Mutational analysis of an antibody Fv against a halobacterial Hsp20 protein

The surface covered by the Fv lay on several β-strands and their connecting loops in an Hsp20/alpha crystallin family protein from Halobacteria, where aliphatic side chains sat among threonines and acidic residues. All structures and binding outcomes described here were predicted by computation, and none was measured.

Target sequence: MQTPHQLRSAADEQEDVTITQREHEGETEVIVDFGPGVEASIDTVGDTAIVVAGDHQLEFEVPEGATEVTTNDGMLIIRG

Starting Fv: VH: QVQLVQSGAEVKKPGSSVKVSCKASGGSLSSSALSWVRQAPGQGLEYLGWISYLYGTARYNEKFKGRVTITADKSTSTAYMELSSLRSEDTAVYYCAREDTNGRLYDIKEYWGQGTMVTVSS VL: DVVMTQSPLSLPVTLGQPASISCRSSQSSLRSNSNRSMYWFQQRPGQSPRRLIYKGSNRDSGVPDRFSGSGSGTDFTLKISRVEAEDVGVYYCMQALNSSMTFGQGTKLEIK

Here is the predicted structure of the unmutated complex.
């Protein structure tokens, strides 16, 4: 599962955005942290996802192999 | 359960505009994107565009660029589709549709409005 | 722009017999041989459309297992293993790519 380039570009351009990829219980997780005190919200239409977190508004394509796209606090979590 | 209730039928003259509403109730706040689809009498389905309540901007089928405007009001959970410069070939039933993902990319429920008949006649 | 071509456009079927509807896209999915971009809809007479199959082969809730979707590249198929009277209606394929959705022309299924 590959991290969408739109999310990677945001992390490269913004110091308060970090991306972590880890393996957990046989799943790959991509975690995008938008910083403390920020609520993240997500919308999907087909295979397009839109995340809003603080001043960030990002549109990306859901990666191949992903089964879940959720938010928790200021984090976007993509699992597959 | 999510319900999508659309505004009533309209009769319009060529060259005018129409604005159709779609009110959503129930469901999760985790996904709120909404699409518009139309169907001319005896014809197939045709996609108009979609809007995300989170993003506030819409994406449109290029065929309708410049004539269609899709907007939303988060406070009332209502989306709108406005079609300008109406022609007789715009006579159709207009549908709104929404997905309720709850964070999952599979086992997704989809909901459709009842449709709004727009008749364009001189 | 993507063009979706359905075949046949009219499909008379005897009750209990199988039915098959083909859909061809002018643009192949860029995601390998996945059929993930393909969706199938049913519209019964006088009703709003209803999604049957999403992301290639996944049945929506409440859709009988006699419906199945398959295919890859540019060629996709909806199959009904045993047609029942309630299956009368128009069936549409749709391809969703790059935030764009395009429907086929529809296939009218009738009991003969």

Binder residues carry the prefix VH or VL, and unprefixed residues belong to the target. Numbering is sequential along each chain. Initially, CDR-H2 lay across the strands bearing D43, V45 and I50, CDR-H3 ran alongside T67 to V69, and CDR-L1 faced D47 and E61. Each design was made from, and compared with, the best design up to that point, termed the parent.

1. VH W50F altered a CDR-H2 tryptophan that rested against V45, T48 and I50. The mutation improved predicted binding, and this design became the parent. The phenylalanine kept V45 and I50 but left T48, while VH S52 reached I50 and VL S32 and VL N33 gained backbone hydrogen bonds to E64. The benefit may have come from these adjustments elsewhere more than from the smaller ring's own contacts.

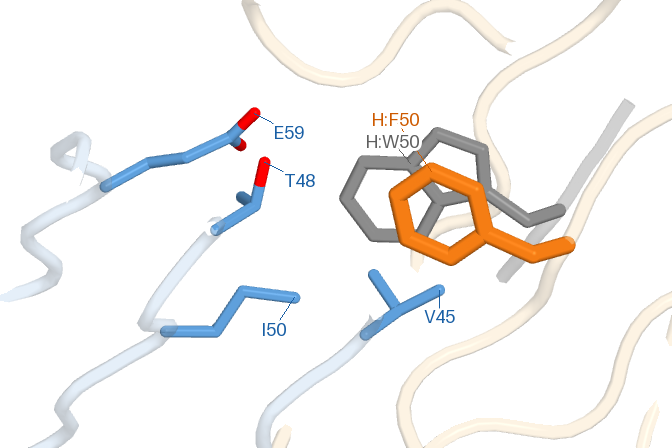
VH W50F, with the old side chain in gray, the new one in orange, and target V45, T48, I50 and E59 in blue. Only one of the repeated predictions is pictured each time, with dashes for its possible hydrogen bonds; the description keeps to bonds found in a majority of the models.

2. VH L54V, VH Y55A and VL A96D were introduced together. In CDR-H2, the leucine had contacted S41, I42, D43 and V52, and the tyrosine I50, V52 and Q57; the CDR-L3 alanine had no stable partner. The combination appeared to boost modelled binding and was carried forward. The valine preserved the leucine's contacts, whereas the new alanine and aspartate only grazed the target. VL R31 gained salt bridges to E61 and E64, although VH F50 lost I50 and CDR-L1 lost hydrogen bonds to E64 and A66. Better charge pairing may have outweighed these losses, but no single mutation could be credited.

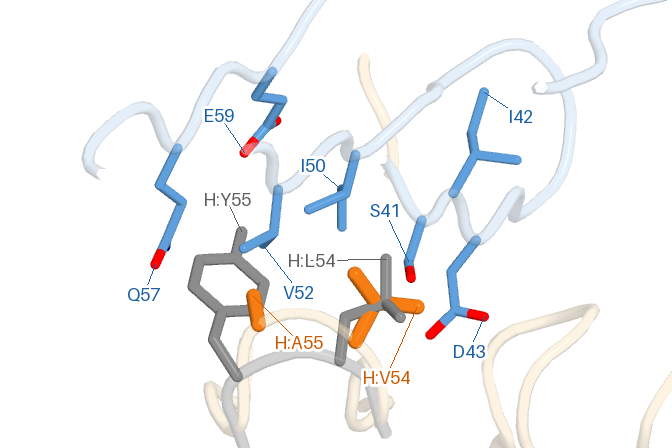
VH L54V and VH Y55A with target S41, I42, D43, I50, V52 and Q57.

3. VL M101F replaced a CDR-L3 methionine that only brushed V45. Predicted binding was essentially unaffected, and the parent was retained. The ring settled against V45 and G46, and VL D96 gained a hydrogen bond to the D47 backbone while coming close to that residue's negative charge. Repulsion between the carboxylates may have cancelled the added packing.

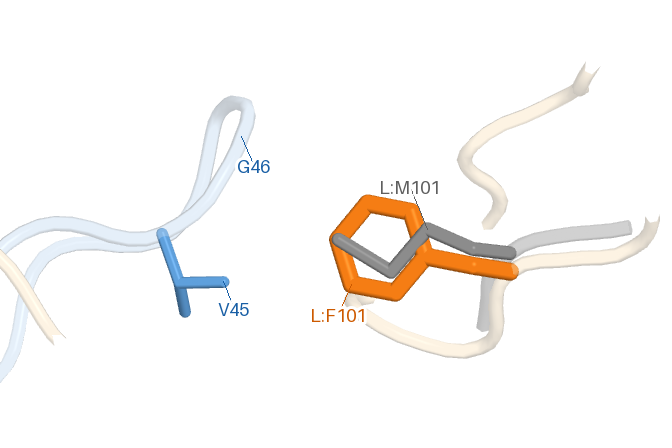
VL M101F beside target V45 and G46.

4. VL N98Y changed a CDR-L3 asparagine in marginal contact with T48 and E61. Relative to the parent, computed binding moved downward, and the mutation was dropped. The tyrosine lay against E61, while VL R31 shifted toward D47 and lost its packing on E61, its hydrogen bond to the V62 backbone and its salt bridge to E64. Despite some gains elsewhere, the ring probably competed with the arginine for this acidic patch.

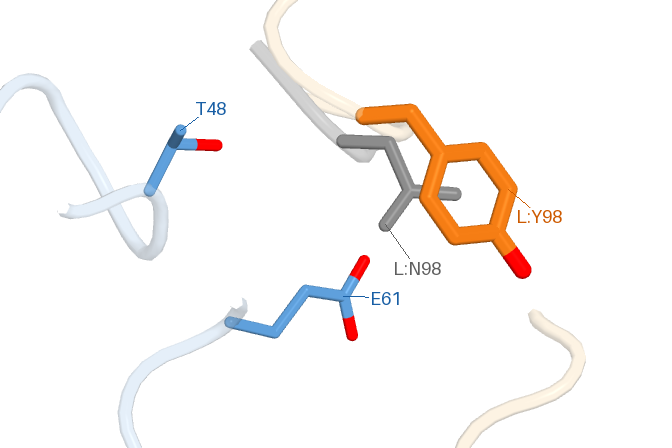
VL N98Y beside target T48 and E61.

5. VL R31K exchanged the CDR-L1 arginine that formed salt bridges with D47, E61 and E64 and a hydrogen bond with the V62 backbone. In silico this looked like a downgrade, so the parent stood. Lysine still paired with D47 and E61 but reached neither V62 nor E64, and VL S32 lost its hydrogen bond to E64. Positive charge alone seemed insufficient, presumably because an amine cannot span as many acceptors as a guanidinium group.

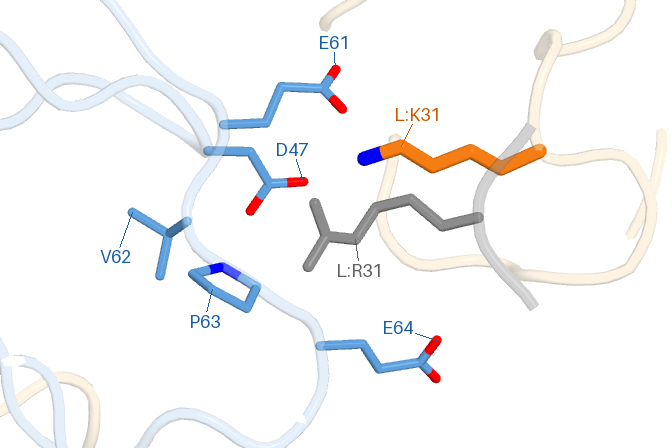
VL R31K with target D47, E61, V62 and E64.

6. VH G103W and VH L105F in CDR-H3 were combined with VL R36Y in CDR-L1. The glycine and leucine had made main-chain hydrogen bonds with V69 and T67, respectively, with the leucine also lying against V62 and A66 to V69; the arginine had paired with D47. With these mutations in place, the target was predicted to be engaged far worse than by the parent, which was kept. The tryptophan touched T67, V69 and T70 without the main-chain bond, and the phenylalanine had no persistent contact. The tyrosine met D47, P63 and E64 but could not replace the salt bridge. Disrupted backbone pairing, which extended to VH A33 and T44, was a likely cause, although the individual effects were not separable.

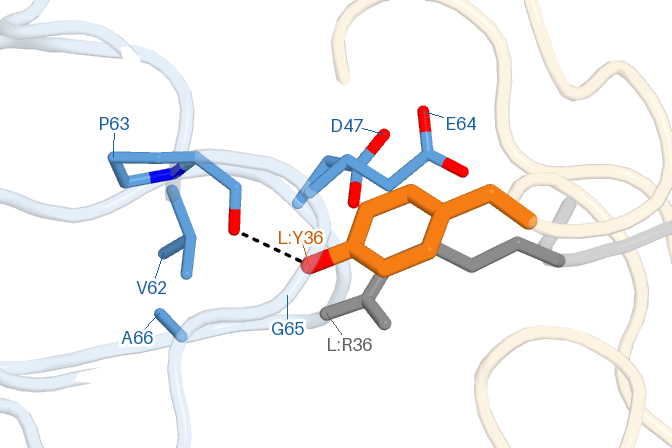
VL R36Y with target D47 and the loop from V62 to A66.

7. VH F50W restored tryptophan where the phenylalanine now touched only V45, and VL S99G removed a CDR-L3 serine hydrogen-bonded to T48. Considered together, they improved predicted binding and gave the new parent. The indole covered V45, T48 and I50, the glycine bonded to T48 through its backbone, and VL D96 bonded to the D47 backbone. Since phenylalanine had been preferred in design 1, either the better ring depended on its surroundings or the glycine supplied the gain.

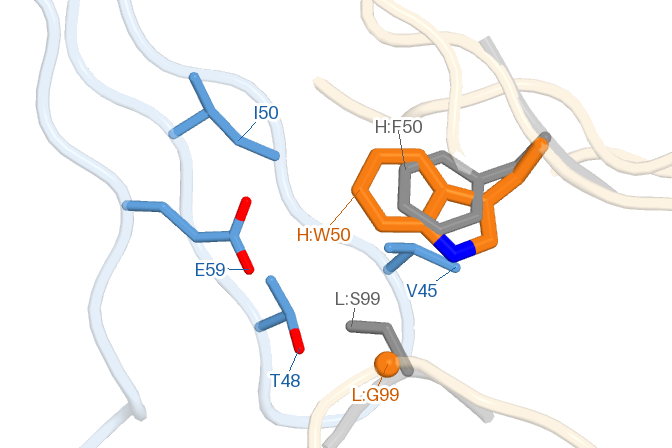
VH F50W and VL S99G with target V45, T48, I50 and E59.

8. VH Y53H altered a CDR-H2 residue whose backbone was hydrogen-bonded to D43. The mutation appeared neutral in the prediction and was not adopted. Histidine made the same bond, as might be expected of a contact that did not involve the side chain.

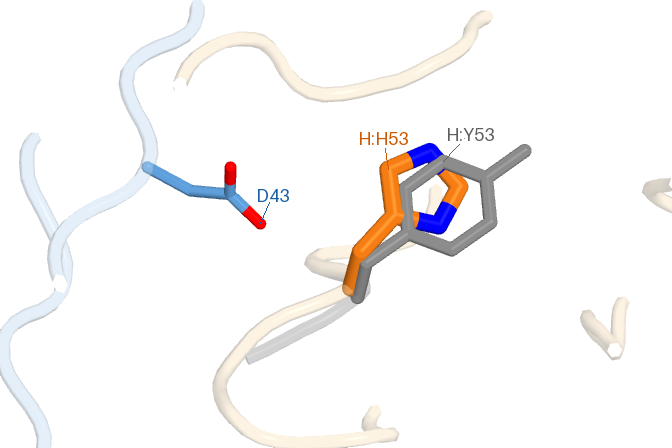
VH Y53H beside target D43.

9. VH R59Y and VH G103H replaced the CDR-H2 arginine paired with E59 and the CDR-H3 glycine bonded to V69. Modelled binding suffered, and the parent remained. The tyrosine contacted I50 and hydrogen-bonded to E59, while the histidine kept the main-chain bond and added contact with T70. Either the lost salt bridge or the loss of glycine's conformational freedom could have been responsible.

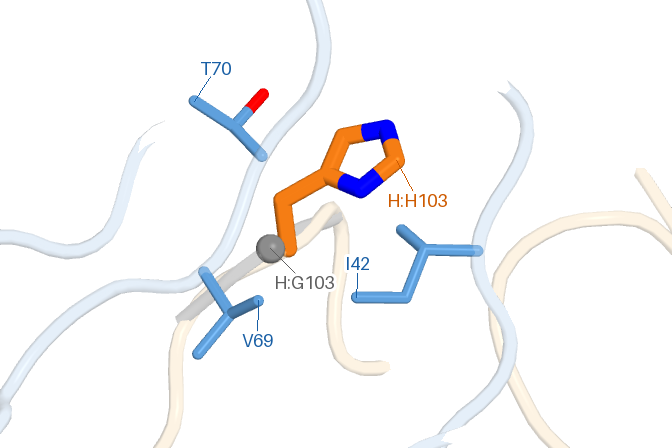
VH G103H with target I42, V69 and T70.

10. VH S31N, VH W50F and VH L105F spanned the heavy-chain CDRs. The serine had bonded through its backbone to T44, the tryptophan had covered V45, T48 and I50, and the leucine had lain against V62 and A66 to V69. Computed binding moved neither clearly up nor down, leaving the parent in place. The asparagine kept the T44 bonds, VH F50 touched only V45, and VH F105 retained the leucine's contacts and added T44. Phenylalanine could thus be accommodated at VH 105, suggesting that its detachment in design 6 depended on the surrounding sequence.

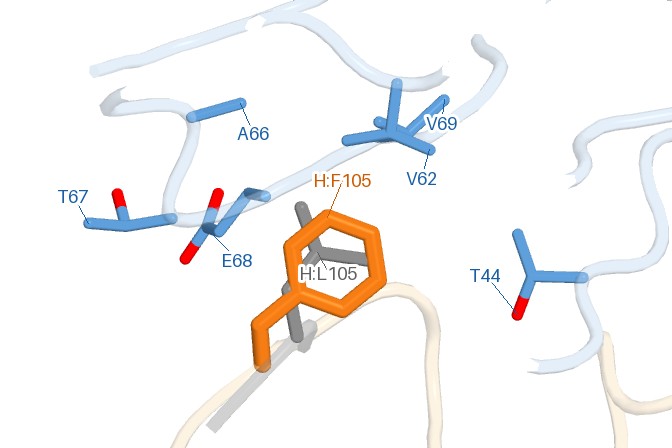
VH L105F with target T44, V62 and A66 to V69.

11. VH R59Y was next paired with VH L105I, changing the arginine bridged to E59 and the leucine beside V62 and A66 to V69. Checked in silico, the design looked equivalent to the parent and was not retained. The tyrosine made no lasting contact, and the isoleucine kept V62, V69 and the main-chain bond to T67 but left A66 and E68. The E59 salt bridge therefore seemed dispensable, pointing tentatively to VH G103H as the liability in design 9.

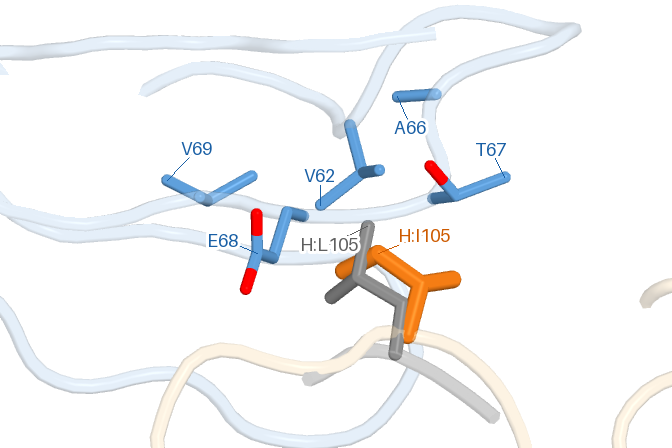
VH L105I with target V62 and A66 to V69.

12. VH S31T, VH V54I and VL R31H changed the serine bonded to T44, the valine against S41 to D43 and V52, and the arginine that held D47, E61 and the V62 backbone. With them in place, the target was expected to be engaged less well, and the parent was kept. The threonine retained main-chain pairing with T44 and the isoleucine reproduced the valine's contacts, but the histidine reached only E61, without a salt bridge. VL G99 also lost its bond to T48. In light of design 5, removal of the arginine was the most plausible cause.

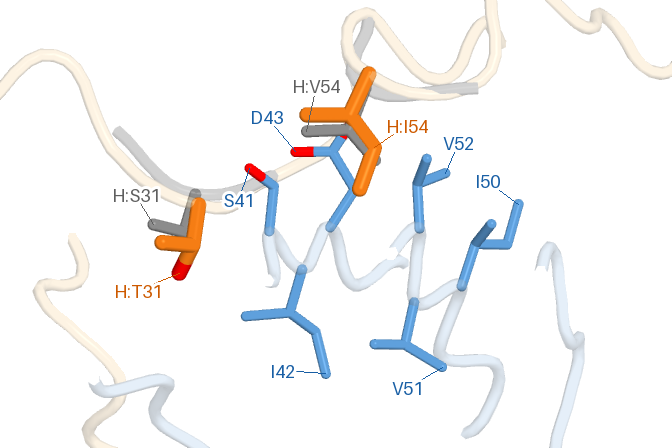
VH V54I and VH S31T with target S41 to D43 and I50 to V52.

13. VH S32Q in CDR-H1 accompanied VL S32H and VL N33K in CDR-L1. VH S32 had skimmed D43 and T44, VL S32 had hydrogen-bonded to E64, and VL N33 had lightly touched E64. Taken together, the mutations worsened predicted binding and were discarded. The glutamine gained a backbone bond to D43 and the lysine lay against E64, but the histidine had no stable partner, and VH S31 and VH A33 lost their bonds to T44. The lost hydrogen bonds probably outweighed the additions.

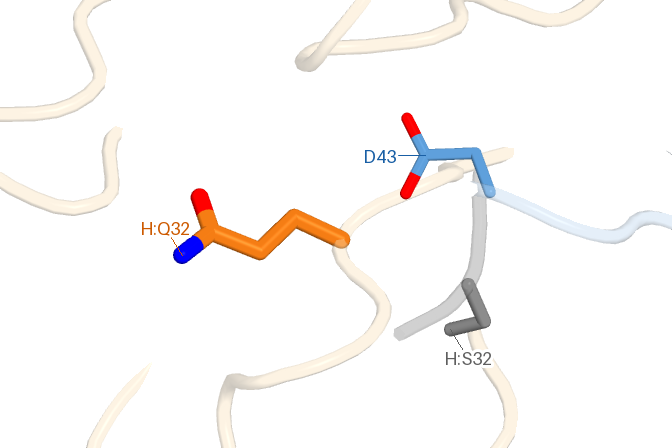
VH S32Q beside target D43, with the parent superimposed on the new pose.

14. VH W50D, VH G103V and VL R36K replaced the tryptophan over V45, T48 and I50, the glycine bonded to V69, and the arginine paired with D47. The set appeared to compromise modelled binding severely, and the parent stood. The Fv could not be placed reliably on the target, so contacts offered no explanation. On chemical grounds, a carboxylate would suit the hydrophobic patch poorly, and a β-branched residue might strain CDR-H3.

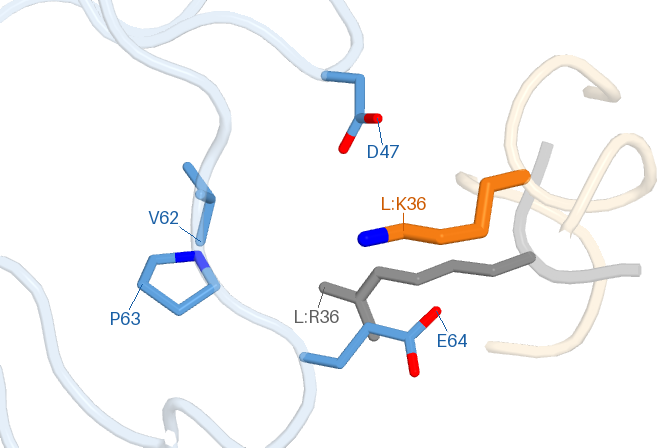
VL R36K with target D47, V62, P63 and E64.

15. VL N33R altered the CDR-L1 asparagine in glancing contact with E64. Predicted binding suffered, and the mutation was not kept. The arginine found no consistent partner. Although VL R36 gained a hydrogen bond to the V62 backbone, those from VL R31 to V62, VL S32 to E64 and VL K55 to G46 were lost. Another long cation may have disturbed an already basic loop.

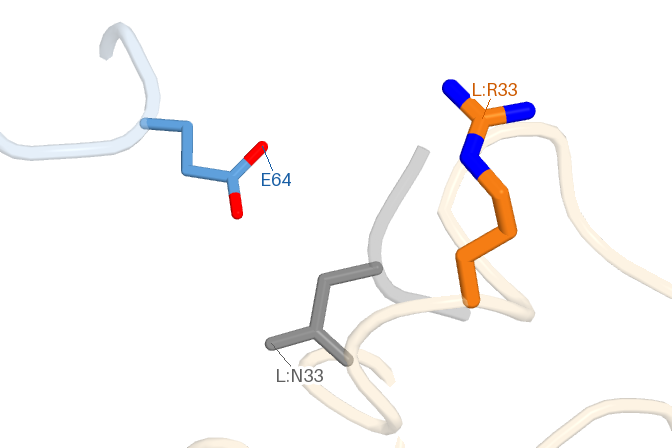
VL N33R beside target E64.

Design 7 was the best overall, differing from the start by VH L54V, VH Y55A, VL A96D and VL S99G. Its predicted binding was far better than that of the starting Fv, and its interface was modelled with confidence.

Final Fv: VH: QVQLVQSGAEVKKPGSSVKVSCKASGGSLSSSALSWVRQAPGQGLEYLGWISYVAGTARYNEKFKGRVTITADKSTSTAYMELSSLRSEDTAVYYCAREDTNGRLYDIKEYWGQGTMVTVSS VL: DVVMTQSPLSLPVTLGQPASISCRSSQSSLRSNSNRSMYWFQQRPGQSPRRLIYKGSNRDSGVPDRFSGSGSGTDFTLKISRVEAEDVGVYYCMQDLNGSMTFGQGTKLEIK

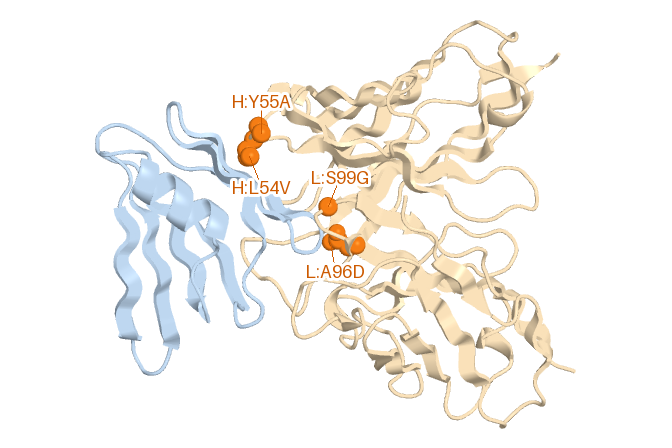
The final complex, with the target in pale blue, the Fv in pale orange, and side chains that differ from the start as orange spheres.

Overall, the predictions favored a binder that combined hydrophobic cover, backbone pairing and well-placed positive charge. The cover came from an aromatic ring at VH 50 over V45, a compact aliphatic residue at VH 54 against I42 and V52, and a hydrophobic residue at VH 105 against V62 and V69, where leucine, isoleucine and phenylalanine each appeared in comparable designs. Backbone hydrogen bonds tied CDR-H1 to T44, CDR-H2 to D43, CDR-H3 to T67 and V69, and VL G99 to T48, and the favored designs kept serine at VH 32 and glycine at VH 103. The acidic patch of D47, E61 and E64 was best met by arginine at VL 31, supported by VL S32, VL R36 and VL K55. The predictions disfavored replacing VL R31 or crowding its surroundings with tyrosine at VL 98 or arginine at VL 33. On the weaker evidence of combined mutations, they also argued against enlarging VH G103, replacing VL R36 or placing an acid at VH 50.